Substitutions in a minibinder against a phage gp36-like protein

The target was a bacterial phage gp36-like protein.

Target sequence: MYCTIQQLEDRLTVPMLGQRIPETGAERTRVLTSYIERASSHIDSRLAVKHVTPAPASKLLEDICLTVCLWQIEADRGSYSEKMPSRVQIPYDEAMKTLTDLASGRIDLPGLVDAEGAAAGLVVRSPVALFNPDSPGMEFF

Starting minibinder sequence: QDVTVKLNDARLLASAYRAYRLAVAGGSEPVIREAADIFREVIRRMDRRYGLTARQTVALAERLQ

Predicted starting complex, target first:
Amino acid sequence: MYCTIQQLEDRLTVPMLGQRIPETGAERTRVLTSYIERASSHIDSRLAVKHVTPAPASKLLEDICLTVCLWQIEADRGSYSEKMPSRVQIPYDEAMKTLTDLASGRIDLPGLVDAEGAAAGLVVRSPVALFNPDSPGMEFF
Amino acid sequence: QDVTVKLNDARLLASAYRAYRLAVAGGSEPVIREAADIFREVIRRMDRRYGLTARQTVALAERLQ
């Protein structure tokens, strides 16, 4: 994960954003964790095309992750009758451009490792891992 | 046939599928569409690199969760 619940909470102190997350206690923690996981998985799906993931912690990826979280919260919980607010959309567009530049190598991030040069472990060698006969779904396909 | 998937490609697949599942479970249409587009591109990558069909790729992604 590229950001923390506390970092996201700090961003949600802005009243217009905070109104989107009314949950409290354990439910709030579960909701915010889900958004951070979605955002972190999105970042990884872009970086992993050419780089080893997860990437090293950085302020840049932290800010991108938080920006993506806020965009997703607004997309899920904002008014359907309104366009995505510029205060959310503009930072998101800038974050996606930066992420694209990181993914392509146009911008360097210290500690980001090229996947082609990394020592890669073998993940799956056996047809059992891909075609487990005990898997109910795999037997029919 | 045995398929050897590089660790980083397995991580990419797992991440993209997880993002898609989370988007479907609680997301709106634009979030779901973006996650689906990314996952579809990963499916194409797995076909190009490993010869896996879409069905095989989804099954692998599920096991990597």

All structures and changes in binding described here came from computation, and none was checked by measurement.

The first mutant carried A23S, in the binder's first helix, where Ala23 only grazed the target's Arg38. It was predicted to bind more tightly and became the current lead, the basis for subsequent mutants. Ser23 also made only slight contact with Arg38. A small polar group may suit the neighborhood of a charged side chain, but no new bond explained the gain.

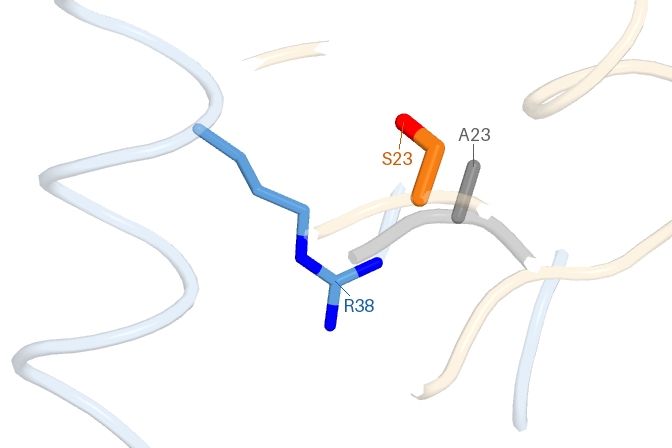
A23S beside the target's Arg38, with the old side chain in gray, the new one in orange and target residues in blue. In every panel, a dashed line is a polar contact in that particular model; the text counts only contacts that most of the models share.

L7R+Y17R changed the same helix. Leu7 had rested against the target's Ala120 and shared a backbone hydrogen bond with it, while Tyr17 hydrogen-bonded to the target's Ser135. Predicted binding was much weaker. Arg7 lay against the target's Leu122, and Arg17 found no lasting partner. The lost hydrogen bonds, or a charge placed beside a nonpolar stretch, could have been responsible.

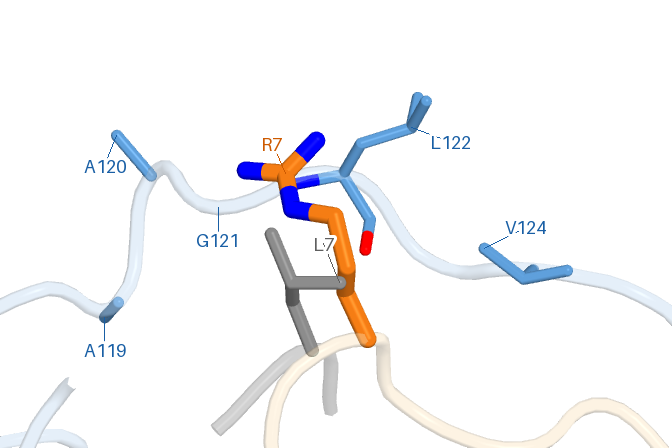
L7R with the target's Ala119, Ala120, Gly121, Leu122 and Val124.

In the second helix, V31I+R45Y replaced a valine that touched the target's Trp71 and an arginine that hydrogen-bonded to the backbone of the target's Val49. This mutant was predicted to bind far more weakly, and no reliable complex emerged. Isoleucine may have crowded the tryptophan, or tyrosine may have failed to replace arginine's bond.

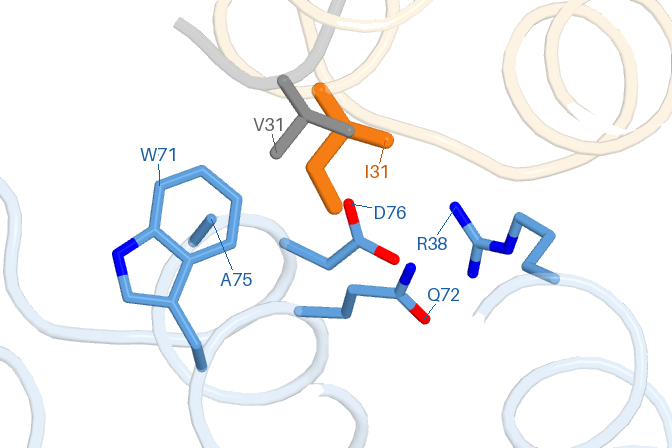
V31I with the target's Arg38, Trp71, Gln72, Ala75 and Asp76.

Next came V5I+Y20M. Val5, in the binder's opening loop, paired its backbone with the target's Leu122 and touched Val124. Tyr20, in the first helix, hydrogen-bonded to the target's Glu139 and lay against Phe140. The pair was predicted to bind more weakly. Ile5 kept the backbone pairing but lost Val124, and Met20 shifted to the target's Gly137 and Phe141. Contacts gained elsewhere apparently did not make up for these losses, which included a hydrogen bond that needed tyrosine's hydroxyl.

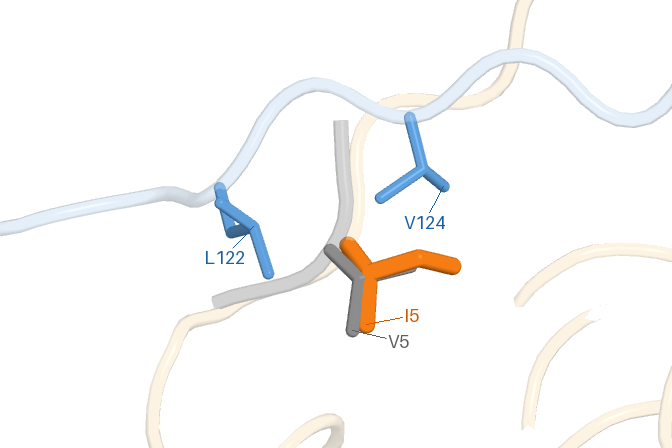
V5I with the target's Leu122 and Val124.

D2E lengthened an acidic side chain in the opening loop, where Asp2 formed a salt bridge with the target's Arg125. Predicted binding was about the same, and the current lead was kept. Glu2 merely brushed the target's Arg125, Ser126 and Pro127, suggesting that the salt bridge contributed little.

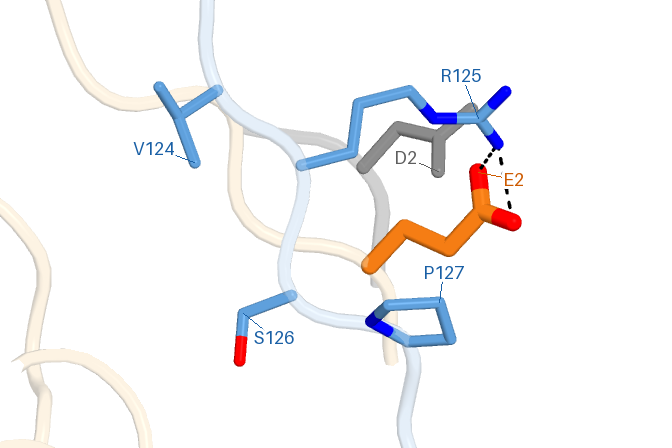
D2E with the target's Val124, Arg125, Ser126 and Pro127.

S28Q altered the loop between the binder's first two helices, where Ser28 hydrogen-bonded to the backbone of the target's Ala75. The mutant was predicted to bind much more weakly and could not be placed on the target with confidence. Glutamine can also form hydrogen bonds, so its greater length was the likelier problem in a loop so close to the target.

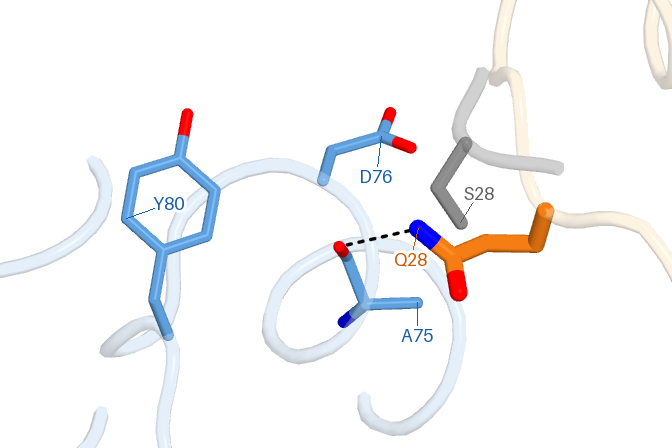
S28Q with the target's Ala75, Asp76 and Tyr80.

Y20W+F39L changed two aromatic residues, in the first and second helices, that both touched the target's Phe140. Tyr20 also supplied the hydrogen bond to Glu139. The mutant was expected to bind more weakly. Neither Trp20 nor Leu39 stayed in contact with the target, so the original rings probably fitted its tail better than the larger or the nonaromatic replacement.

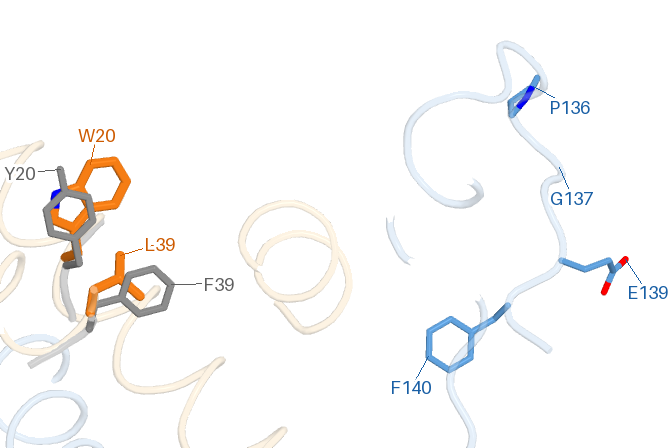
Y20W+F39L with the target's Pro136, Gly137, Glu139 and Phe140.

In S15Y+I43Q, the original Ser15 of the first helix sat against the target's Asp44, and Ile43 of the second helix against the target's Phe140. Much weaker binding was predicted, with no trustworthy arrangement of the two chains. Tyrosine may have been too large for serine's place, while glutamine put a polar group where a hydrocarbon had met a ring.

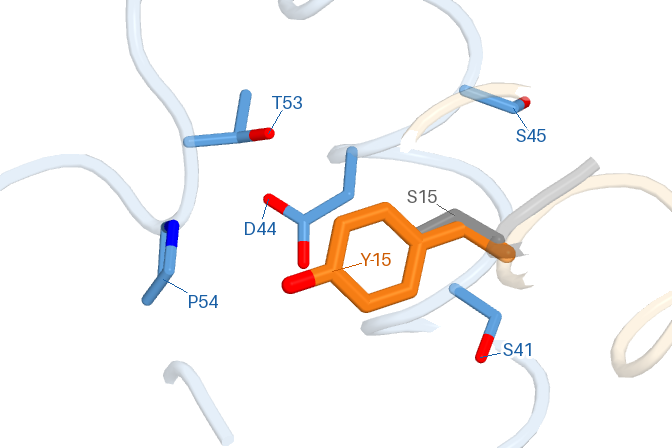
S15Y with the target's Ser41, Asp44, Ser45, Thr53 and Pro54.

R18F replaced a first-helix arginine that lay against the target's Glu37 and formed a salt bridge with it. This single substitution was predicted to make the binder hold far more weakly. Phe18 still touched Glu37 but could not pair with its charge, and small gains elsewhere did not compensate. The position therefore seemed to need charge complementarity more than bulk.

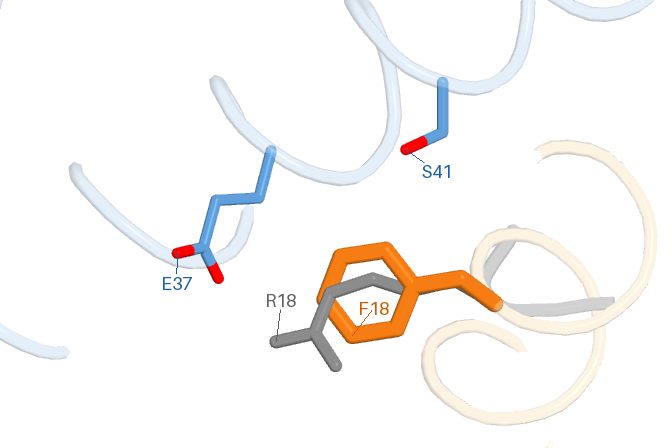
R18F with the target's Glu37 and Ser41.

R11L+S28F replaced two residues that hydrogen-bonded to the target's backbone, Arg11 of the first helix at Thr53 and Ser28 at Ala75. The mutant was predicted to bind much more weakly, and its position on the target was uncertain. Neither new side chain could donate a hydrogen bond. Since S28Q had fared similarly alone, bulk at position 28 might have sufficed, leaving the cost of R11L unknown.

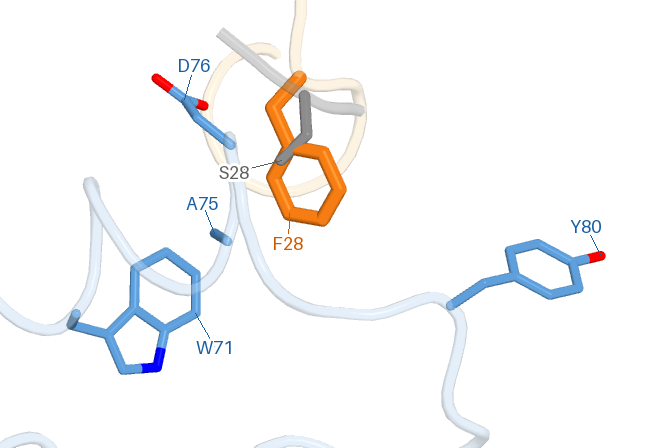
S28F with the target's Trp71, Ala75, Asp76 and Tyr80.

Q1S+S23A shortened the binder's first residue, which rested on the target's Ser126, and restored alanine beside the target's Arg38. Predicted binding fell sharply. Both new residues made only glancing contact, and the binder's Arg11 lost its bond to Thr53. The direction agreed with the earlier preference for Ser23, although the local contacts did not explain so large a drop.

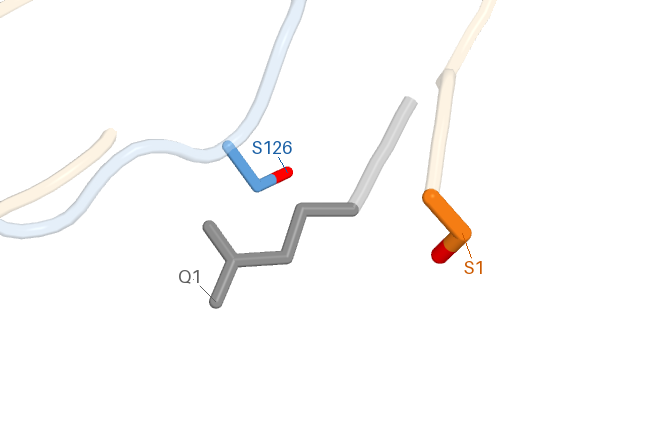
Q1S with the target's Ser126.

K6R+S23Q enlarged two lightly engaged residues: Lys6 of the opening loop, near the target's Ala120, Gly121 and Leu122, and Ser23, near Arg38. This mutant was predicted to bind far more weakly. Yet Arg6 formed a salt bridge with the target's Glu116, and Gln23 hydrogen-bonded to Arg38. The binder's Arg11 again lost Thr53, which may have mattered, but added polar contacts were evidently no guarantee of a better prediction.

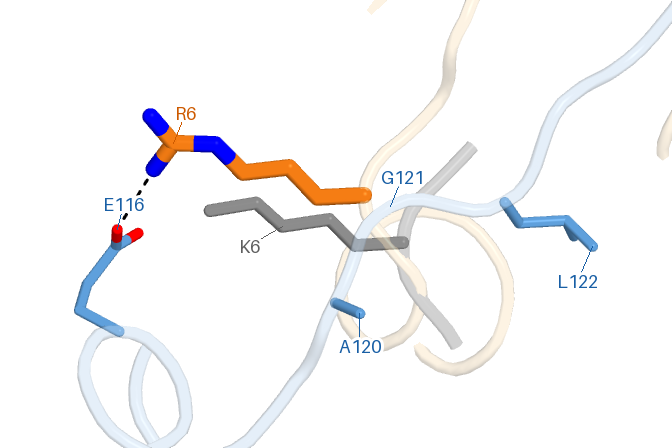
K6R with the target's Glu116, Ala120, Gly121 and Leu122.

Q1S+A19F combined the shortening of Gln1, beside the target's Ser126, with a change in the first helix, where Ala19 touched the target's Ser41. It was predicted to bind much more tightly, and both substitutions passed into the current lead. Phe19 spread across the target's Arg38, Ser41 and His42, and the binder's Glu34 gained a hydrogen bond to His42. Ser1 hardly engaged the target. A ring covering surface that alanine could not reach was the likelier explanation, though A19F was never tried alone.

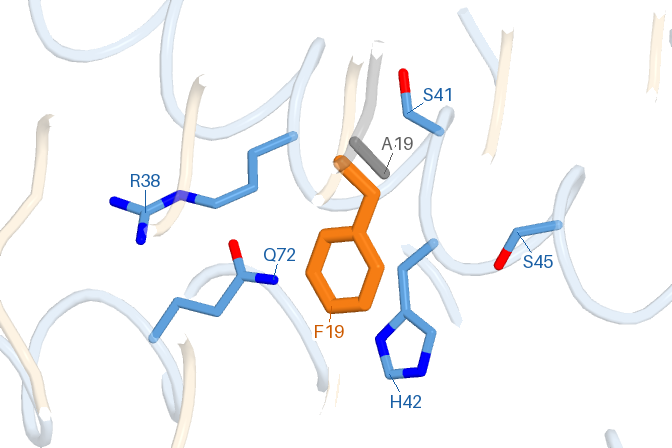
A19F with the target's Arg38, Ser41, His42, Ser45 and Gln72.

L12F+F19L exchanged side chains along the first helix. Leu12 had lain against the target's Ser45, Ala48 and Val49, and Phe19 against Arg38, Ser41 and His42. The swap was predicted to bind far more weakly. Each new residue kept the same neighbors, but the binder's Ser28 lost its hold on Ala75 and Asp76, and Glu34 lost its bond to His42. The altered shapes may have shifted how the binder sat.

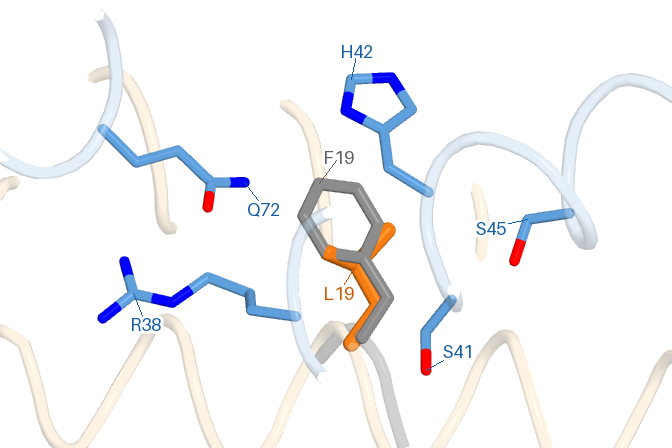
F19L with the target's Arg38, Ser41, His42, Ser45 and Gln72.

R45F+Q56D replaced the arginine bonded to the backbone of the target's Val49 and a third-helix glutamine that skimmed the target's Val128. Weaker binding was predicted. Phe45 had no steady partner, Asp56 touched the target's Pro127, and the binder's Arg11 let go of Thr53. As with tyrosine earlier, a ring at position 45 probably could not stand in for arginine's long, hydrogen-bonding side chain.

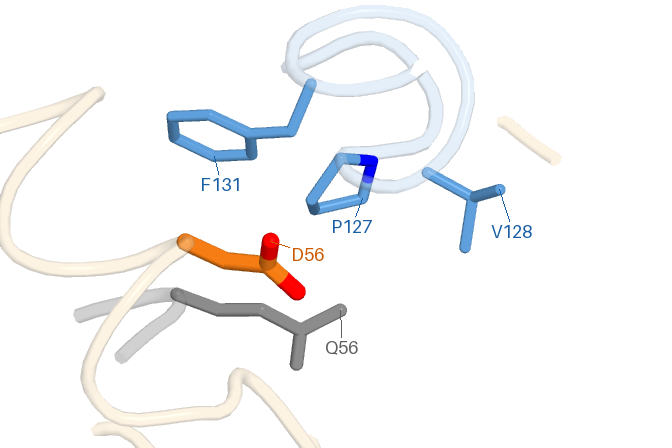
Q56D with the target's Pro127, Val128 and Phe131.

D2Y+L7M changed the aspartate paired with the target's Arg125 and a leucine that, in the current lead, only brushed the target's Ala120, Gly121 and Leu122. Predicted binding hardly changed, so neither substitution was kept. Tyr2 lay against Arg125 and Pro127, Met7 formed a backbone hydrogen bond with Leu122, and the binder's Ser1 and Val3 gained backbone bonds nearby. As with D2E, the salt bridge appeared dispensable.

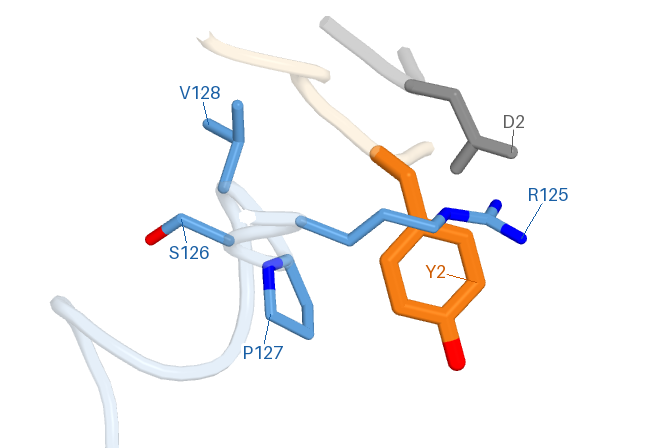
D2Y with the target's Arg125, Ser126, Pro127 and Val128.

A16I+R63S altered a first-helix alanine that just reached the target's Ser45 and a third-helix arginine resting on the target's Leu130. The mutant was predicted to bind much more weakly. Ser63 lost contact, and Ile16 pressed against Ser45, while the binder's Asn8, Arg11 and Leu12 lost interactions with His51, Thr53 and Ser45, respectively. That pattern suggested that the branched isoleucine wedged the helices apart.

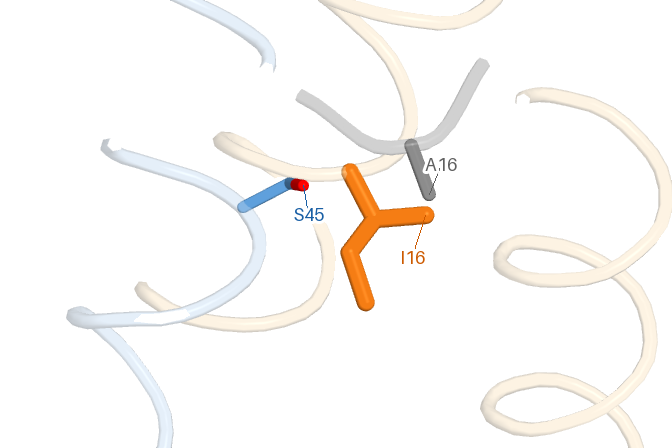
A16I with the target's Ser45.

In N8A+I38L, the outgoing Asn8 of the first helix hydrogen-bonded to the backbone of the target's Ala48 and His51 and touched Ala115. Ile38, in the second helix, lightly met the target's His42, Ser45 and Arg46. The pair was predicted to bind more weakly. Leu38 settled against Arg46, but Ala8 had no amide to make asparagine's bonds, and the binder's Arg11 lost Thr53. Losing this polar network probably outweighed the gains.

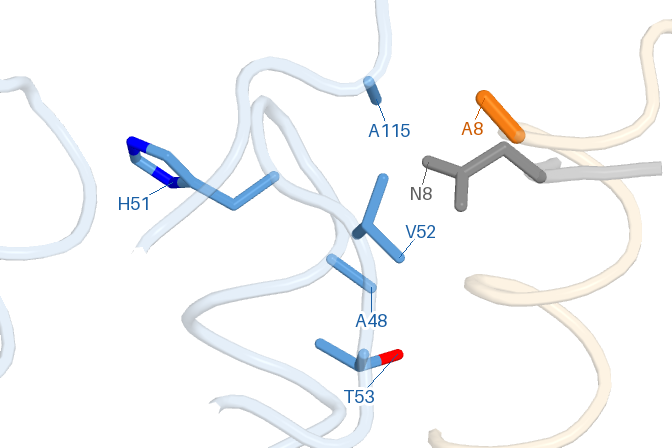
N8A with the target's Ala48, His51, Val52, Thr53 and Ala115.

S28G+R63A trimmed the loop serine, which touched the target's Ala75 and Asp76 and bonded to the Ala75 backbone, and the arginine on the target's Leu130. It was predicted to bind more tightly and became the current lead. Gly28 hydrogen-bonded through its backbone to Asp76, and the binder's Pro30 settled onto the target's Trp71 and Ala75. Ala63 made no lasting contact, and the binder's Glu34 lost its bonds to His42 and Tyr92. Glycine may have let the loop approach more closely, consistent with the poor showing of larger residues there, although R63A could also have contributed.

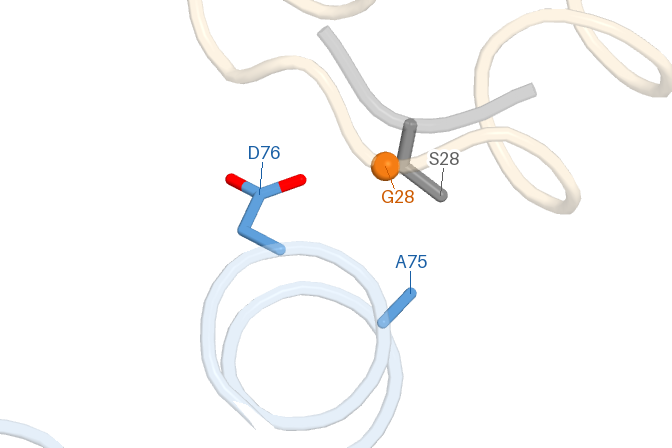
S28G with the target's Ala75 and Asp76.

This last mutant, Q1S+A19F+A23S+S28G+R63A relative to the start, was the best overall. It was predicted to bind much more tightly than the starting design, with a confidently modelled interface.

Final sequence: SDVTVKLNDARLLASAYRFYRLSVAGGGEPVIREAADIFREVIRRMDRRYGLTARQTVALAEALQ

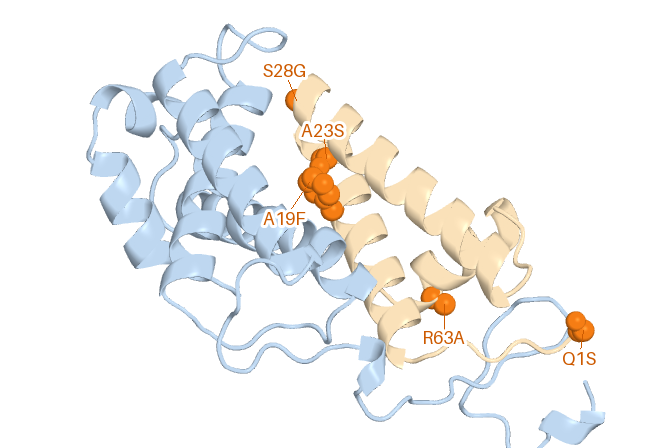
The final complex, with the target in pale blue, the binder in pale orange and side chains that differ from the start as orange spheres.

The predictions favored a binder whose first helix followed the target from Glu37 to Thr53. The clearest preference was for a positive charge at binder position 18, opposite the target's Glu37. Phenylalanine was favored at 19, over the target's Arg38, Ser41 and His42, with leucine at 12, small residues at 15 and 16, and serine at 23. The binder's Asn8, Arg11 and Arg45 supplied hydrogen bonds to the target's backbone between Ala48 and Thr53. Near the target's Trp71, Ala75 and Asp76, the models favored glycine at binder position 28, followed closely by the compact, nonpolar Pro30 and Val31. Tyr20 and Phe39 also seemed worth keeping, whereas position 2 tolerated change and Arg63 was dispensable.

The predictions disfavored removing the charge at binder position 18, adding bulk at 15, 16 or 28, and replacing the backbone-binding polar residues with nonpolar or aromatic ones. Apart from the results at 18, 23, 28 and 2, these preferences rested on paired substitutions or modelled contacts and were correspondingly less certain.